# Substitutions in a minibinder against a Calditrichales histidine kinase

The target was a HAMP domain-containing histidine kinase from Calditrichales, possibly a single domain of it.

Target sequence: MSENRVDLKRLILLIKENKDFQANLILDEGCVLETADAKPLIKVINYLINYLNQLSEQPVEISLDLRSSDYLLNLMVYTAAAELPAPSGEVENILKSYNASMEKIHESGKYIQFKVSFAR

Starting binder sequence: SEERLRRLARAVSRLLRERGMSGPRAFERPEEERERIIEEAIEEVAREEGATEEEIAVLEEFFSLLPVDFDTFEPFLAWRRANQ

Predicted complex (target, then binder):
């Protein structure tokens, strides 16, 4: 494993194998970040999963899309629950160190989704 | 050992939860207050359990910046193991 490269598919699979939660995964190959340290990113992803798990007993829908200008990580859960407080601004601060940004989408009565875009 | 690190991290996580540092609402506090609460929790557990400097450093790395529940510790340990 390269010390300065992190494969996002492998990172997500590592989290799934070491965290007790239900998920459906659709993960593209080739989403590689140039970073020496994935530990803050693991904390962010786990934080978002825990946020979604508070809202539903349904599996978390996780997709990773290789796109022309970014890698798009989607985390979503089907839920009728009311919206919780927005995630901490610290999440976005950590993501900036990976050249990434996040959008939260809530369709009331249907789903809540985080879209995390890693610029390439 | 990883078993000991788990025990220490679980104890810190419990203290943080008791002090309102679990979940998204922890970040409604100022950053300086969050950092102080985390440092105090780690120091308390370290004192009670006789934690080594290496163990304290792992706890500080795990709990810094973004307070998370104990269930995040397993992926963190797995990453450390894969990259050492």
């Amino acid at each position: 494993m390269s010390e300065n490269r992190v494969d996002l598919k492998r990172l997500i699979l590592l989290i799934k194998e070491n965290k007790d939660f239900q998920a459906n995964l659709i993960l593209d190959e080739g989403c590689v970040l140039e970073t020496a340290d994935a530990k803050p990113l693991i904390k962010v992803i786990n934080y978002l999963i825990n946020y979604l798990n508070q809202l539903s007993e349904q599996p978390v829908e996780i997709s990773l899309d290789l796109r022309s200008s970014d890698y798009l990580l989607n985390l979503m859960v089907y839920t009728a629950a009311a919206e919780l407080p927005a995630p901490s601004g610290e999440v976005e601060n950590i993501l900036k160190s990976y050249n990434a940004s996040m959008e939260k989408i809530h369709e009331s009565g249907k789903y809540i989704q985080f879209k995390v875009s890693f610029a390439r | 050992s990883e078993e000991r690190l788990r025990r220490l991290a679980r104890a810190v996580s419990r203290l943080l939860r008791e002090r309102g540092m679990s979940g998204p609402r922890a970040f409604e506090r100022p950053e300086e207050e969050r950092e102080r609460i985390i440092e105090e929790a780690i120091e308390e557990v370290a004192r009670e359990e006789g934690a080594t400097e290496e163990e304290i450093a792992v706890l500080e790395e795990f709990f810094s910046l973004l307070p998370v529940d104990f269930d995040t510790f397993e992926p963190f340990l797995a990453w450390r193991r894969a990259n050492q």

All structures and changes in binding described here were computed, and none was checked by experiment.

## Leu65→Asp

Leu65, in the loop between binder helices 4 and 5, only grazed target Glu90. With Asp there, the variant ranked higher than the starting design and became the reference. Asp65 also made little contact with Glu90, while binder Phe27 gained packing on target Tyr47 and binder Glu74 lost it on target Asn18. A polar residue may suit this lightly engaged position better than leucine, although its contacts did not explain the gain.

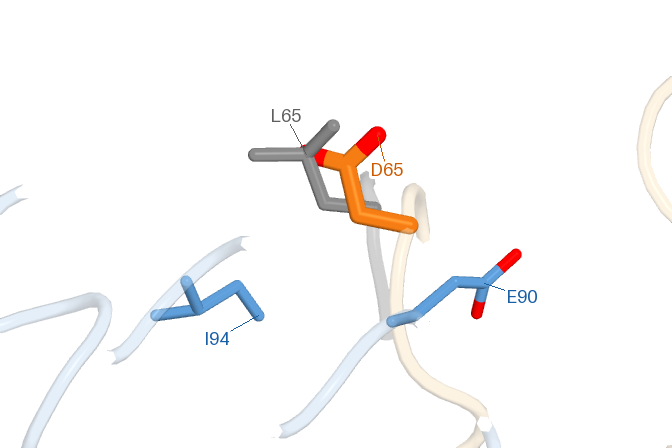
Leu65→Asp near target Glu90 and Ile94, with the old side chain in gray, the new one in orange and target residues in blue. Each close-up shows one of several predicted models, with close polar atoms joined by dashes; the text follows the consensus of the predictions, so the two can differ.

## Ala78→Gln

Ala78, in binder helix 5, lay against target Leu14. The calculation favored Gln, which was carried forward. Gln78 brushed both Leu14 and Asn18 of the target. Binder Pro24 and Pro67 gained packing on target Tyr47, whereas the hydrogen bond from binder Asp71 to target Asn50 was among the contacts lost. The longer polar side chain may suit this partly polar surface, or the benefit may have come from a shift in the pose.

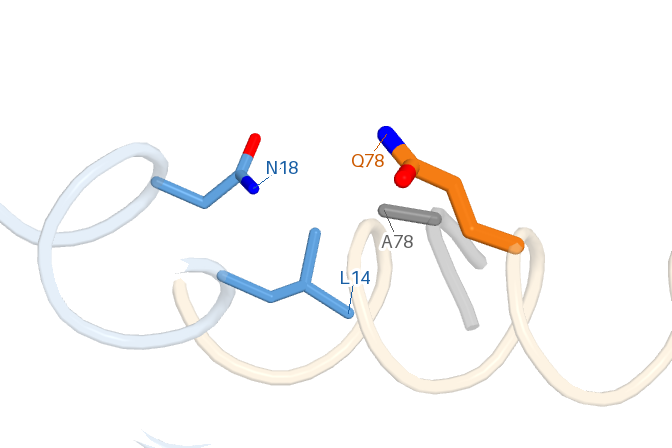
Ala78→Gln with target Leu14 and Asn18.

## Gln84→Arg

The binder's C-terminal Gln84 had no persistent contact with the target. Arg was predicted to destabilize the complex and was not kept. It did not engage the target either, and although binder Leu66 gained packing on target Val91, the contacts offered no reason for the decline.

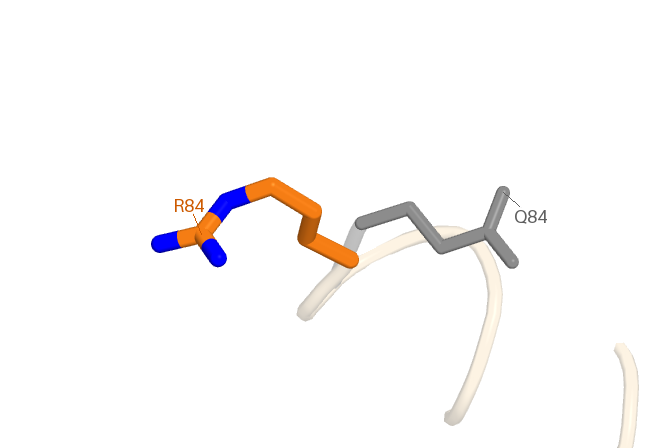
Gln84→Arg, with no target residue near enough to be drawn.

## Asn83→Ser

Asn83, at the end of binder helix 5, lightly touched target Glu3 and Ala36. The Ser variant ranked lower, so Asn stayed. Ser83 retained only the marginal contact with Ala36, and binder Leu66 again picked up target Val91. The shorter side chain may have had too little reach for polar partners at this edge.

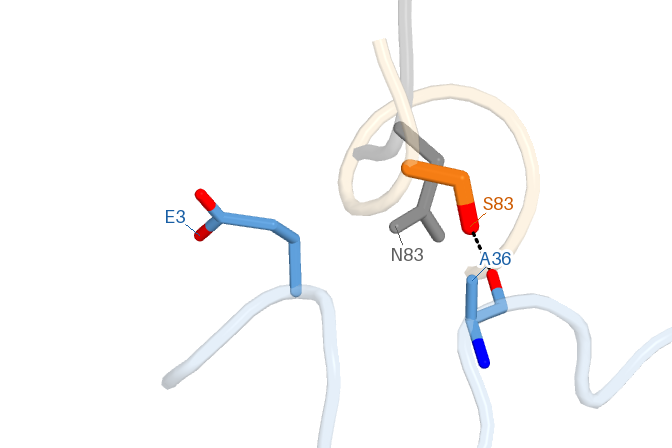
Asn83→Ser beside target Glu3 and Ala36.

## Pro75→Trp

Pro75, in binder helix 5, rested on target Leu14, Asn18 and Ile42. Trp was strongly disfavored and was discarded. The variant could not be placed on the target with confidence. The site probably depended on the compact shape of proline, which a bulky indole could not reproduce.

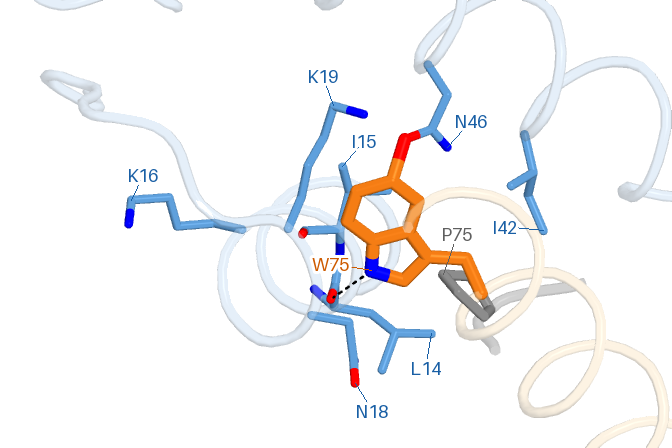
Pro75→Trp among target Leu14, Ile15, Lys16, Asn18, Lys19, Ile42 and Asn46.

## Gly23→Ala

Gly23, in the loop before binder helix 2, made only a glancing contact with target Gln54. The Ala variant ranked far below the reference and was dropped. Its binding mode was uncertain. Glycine can adopt backbone angles that strain other residues, so this turn may have needed it.

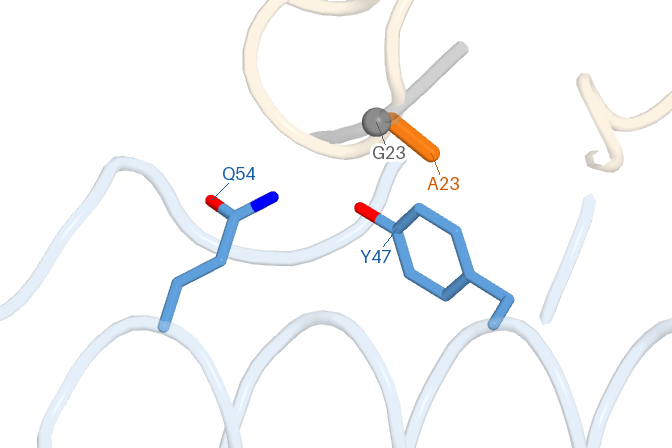
Gly23→Ala near target Tyr47 and Gln54.

## Phe62→Leu

Phe62, in binder helix 4, formed a hydrogen bond to target Lys43 through its backbone. Leu was predicted to destabilize the complex greatly, and Phe was retained. No reliable pose emerged. Because leucine offers the same backbone groups, the ring may have mattered indirectly, by packing within the binder and holding this segment in place.

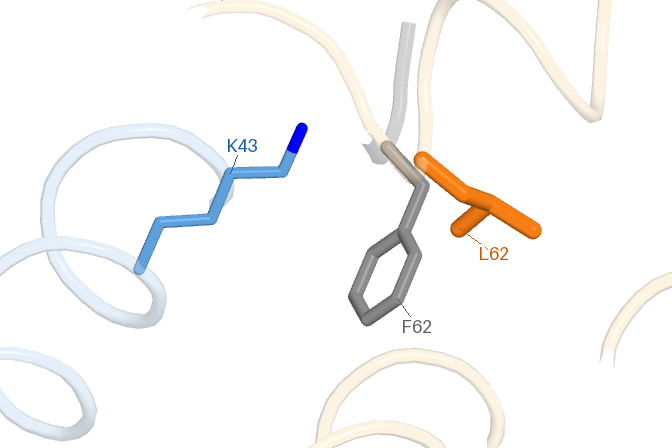
Phe62→Leu with target Lys43.

## Asp69→Gly

Asp69, in the binder loop leading into helix 5, formed a salt bridge with target Lys19 and hydrogen bonds with target Asn46 and Asn50. The calculation strongly disfavored Gly, leaving the reference unchanged. The modelled complex had no well-defined arrangement. Removing the carboxylate probably dismantled this polar network, and glycine may also have loosened the loop.

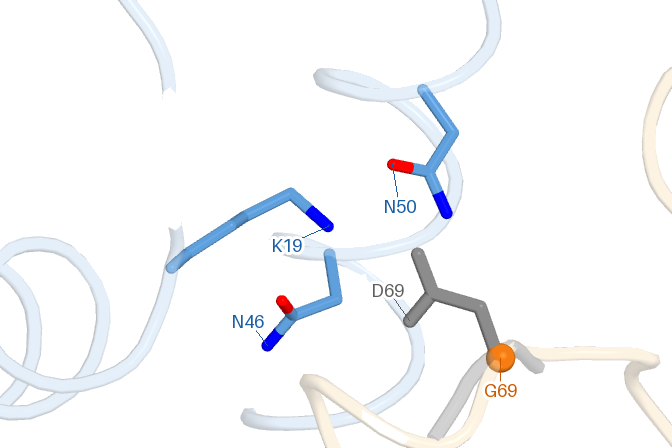
Asp69→Gly facing target Lys19, Asn46 and Asn50.

## Trp79→Met

Trp79, in binder helix 5, packed against target Val6, Ala38, Lys39 and Ile42. With Met, the variant ranked far higher and became the new reference. Met79 kept these partners except Val6. Binder Phe27, Leu66 and Gln78 gained packing on target Gln54, Val91 and Leu14, respectively, while binder Pro24 left target Tyr47, Tyr51 and Leu84. A slimmer, flexible hydrophobic side chain probably fitted the site more easily and let the rest of the binder settle.

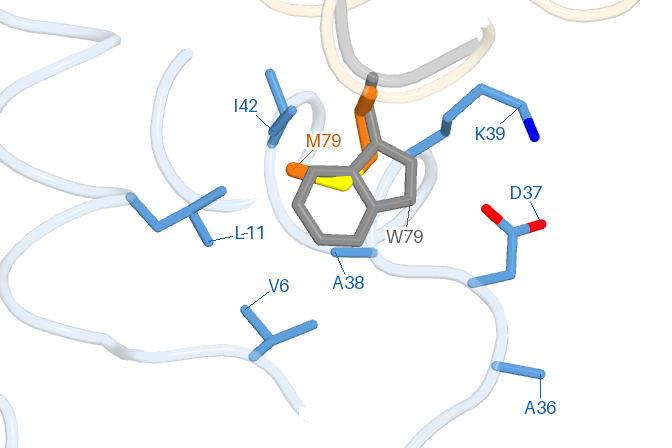
Trp79→Met among target Val6, Leu11, Ala36, Asp37, Ala38, Lys39 and Ile42.

## Pro75→Ile

In the new reference, binder Pro75 still sat on target Leu14, Asn18 and Ile42. Ile was predicted to be highly destabilizing and was not adopted. Ile75 kept those contacts and added target Ile15. Contacts shifted elsewhere, with losses that included binder Leu66 on target Val91 and the backbone hydrogen bond from binder Glu61 to target Lys43. The branched side chain may have won local packing at the cost of displacing the binder.

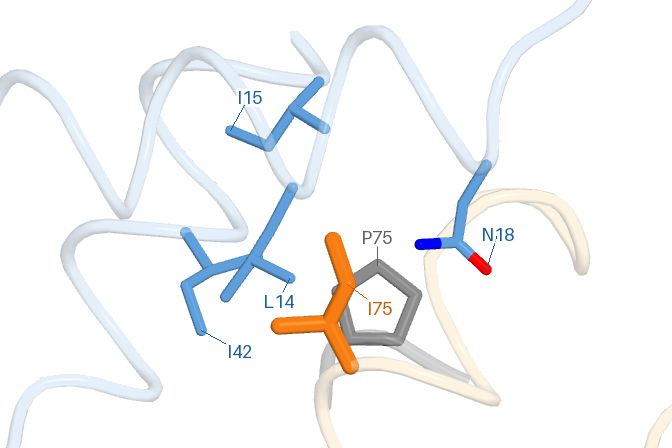
Pro75→Ile with target Leu14, Ile15, Asn18 and Ile42.

## Asp65→Asn

Binder Asp65 now packed on target Glu90, which brought two negative charges close together. Asn was predicted to stabilize the complex, and this variant took over as the reference. Asn65 preserved the packing on Glu90. The neutral amide most likely relieved the repulsion while keeping a similar size and a polar character.

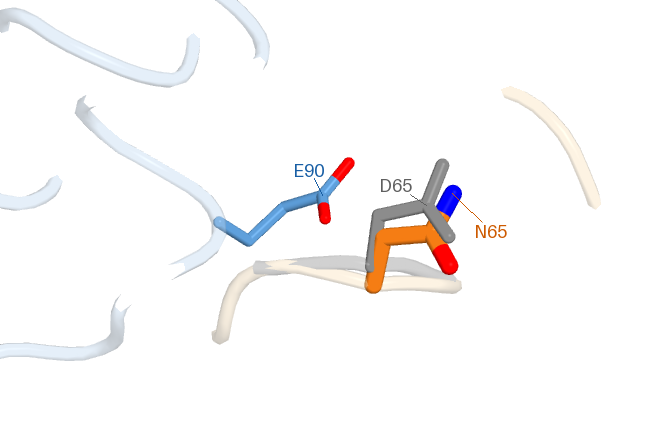
Asp65→Asn next to target Glu90.

## Pro75→Ile with Asn65 present

The same substitution was made in the updated reference, where binder Pro75 again contacted target Leu14, Asn18 and Ile42. The variant ranked much lower and was set aside. This time its placement on the target was unreliable. Together with the Trp result, this suggested a need for proline's small size, its backbone constraint, or both.

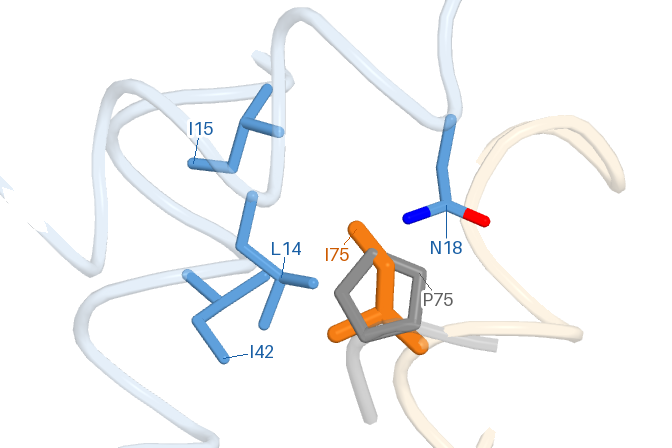
Pro75→Ile in the Asn65 background, with target Leu14, Ile15, Asn18 and Ile42.

## Phe27→Tyr

Phe27, in binder helix 2, lay across target Tyr47, Asn50, Tyr51 and Gln54. Tyr left the ranking essentially unchanged, and the reference kept Phe. Tyr27 packed only on Tyr47. That aromatic contact may have been the important one, with the added hydroxyl bringing no net benefit.

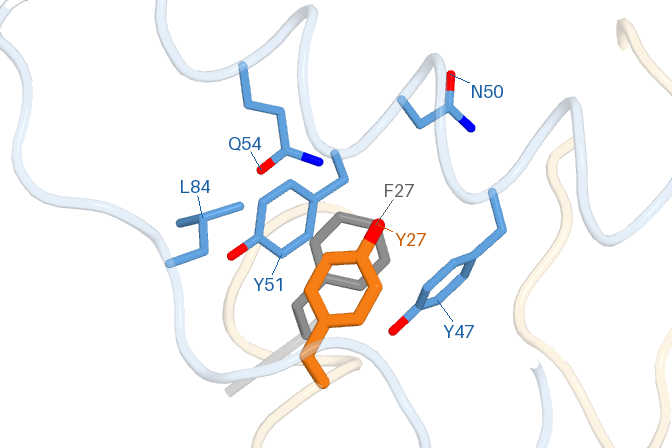
Phe27→Tyr with target Tyr47, Asn50, Tyr51, Gln54 and Leu84.

## Phe76→Ser

Phe76, in binder helix 5, packed on target Lys39. Ser was heavily disfavored by the calculation and was not carried forward. The prediction did not settle on a dependable pose. A small polar residue probably could not replace the ring, either against the aliphatic part of the lysine or within the binder.

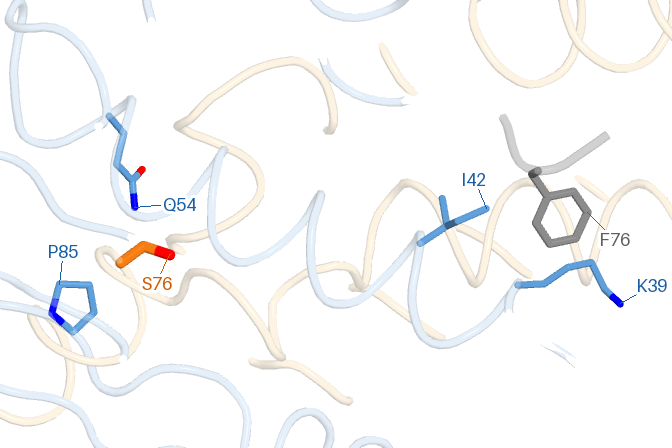
Phe76→Ser laid onto the earlier design's pose, with target Lys39, Ile42, Gln54 and Pro85.

## Glu74→Gln

Glu74, in binder helix 5, leaned on target Asn18. The Gln variant ranked far lower, so Glu remained. Gln74 still packed on Asn18. Elsewhere, binder Pro24 reached target Leu84, and binder Glu31 came close to the like-charged target Glu90. The lost negative charge may have mattered near target Lys19, but the contacts did not account for so large a drop.

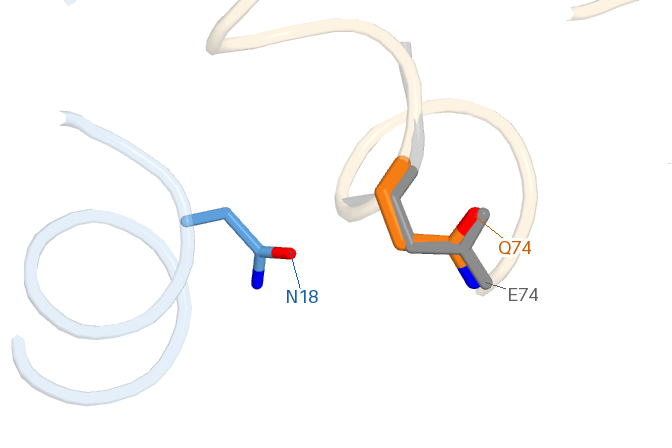
Glu74→Gln beside target Asn18.

## Phe76→Met

Binder Phe76, still packed on target Lys39, was next replaced with Met. This was predicted to destabilize the complex severely, and the reference stood. Met76 touched target Ile42 and Lys43 as well as Lys39. However, binder Asn65 and Met79 lost their packing on target Glu90 and Lys39, respectively, and binder Asn83 lost a hydrogen bond to target Asp37. Taken with the Ser result, this suggested that the rigid ring helped position helix 5 and that hydrophobicity alone was insufficient.

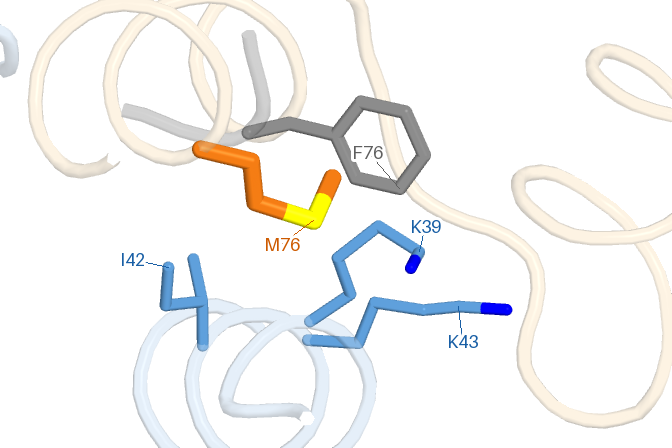
Phe76→Met with target Lys39, Ile42 and Lys43.

## Pro67→Tyr

Pro67, in the loop between binder helices 4 and 5, rested against target Tyr47. The calculation strongly disfavored Tyr, and it was not retained. Despite its larger ring, Tyr67 hardly reached Tyr47. Proline probably supplied both a close-fitting surface and a constraint on the loop.

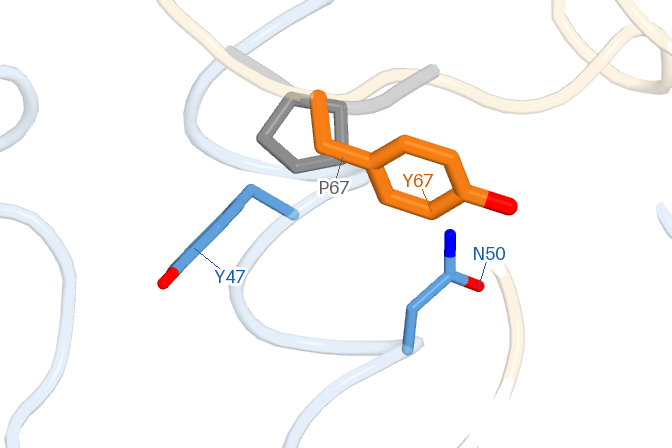
Pro67→Tyr near target Tyr47 and Asn50.

## Final design

The best design was the Asp65→Asn variant, which differed from the start by Leu65→Asn/Ala78→Gln/Trp79→Met. It ranked far higher than the starting design, and its interface was predicted with confidence.

Final binder sequence: SEERLRRLARAVSRLLRERGMSGPRAFERPEEERERIIEEAIEEVAREEGATEEEIAVLEEFFSNLPVDFDTFEPFLQMRRANQ

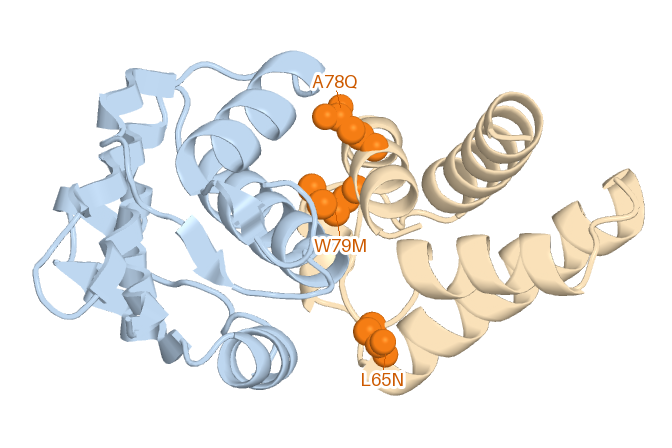
The whole final complex, with the target in pale blue, the binder in pale orange and the side chains that differ from the start as orange spheres.

## What the predictions favored against this target

The modelled interface relied mainly on binder helix 5 and the loop before it. In the helix, the predictions favored proline at 75 against target Leu14, Asn18 and Ile42, phenylalanine at 76 against target Lys39, and flexible methionine over tryptophan at 79 against target Ala38, Lys39 and Ile42. Along the edges, they preferred Glu74, Gln78 and Asn83 to the alternatives tried.

In the loop, the calculation favored a neutral polar residue at 65 beside target Glu90, proline at 67 on target Tyr47, and aspartate at 69 for target Lys19 and Asn50. Binder Leu66, which was never varied, packed into the site around target Val44, Tyr47, Val91 and Ile94, and the backbone of binder residues 61, 62 and 64 hydrogen-bonded to target Lys43. In helix 2, either Phe or Tyr at 27 served against target Tyr47.

The predictions argued against removing the negative charges at binder positions 69 and 74, keeping one at 65, or putting larger residues in place of Pro67 and Pro75. They also disfavored replacing Gly23, Phe62 or Phe76, which may have shaped the binder itself. Extra local contacts, as made by Ile75 and Met76, did not improve predicted binding and came with losses elsewhere in the interface.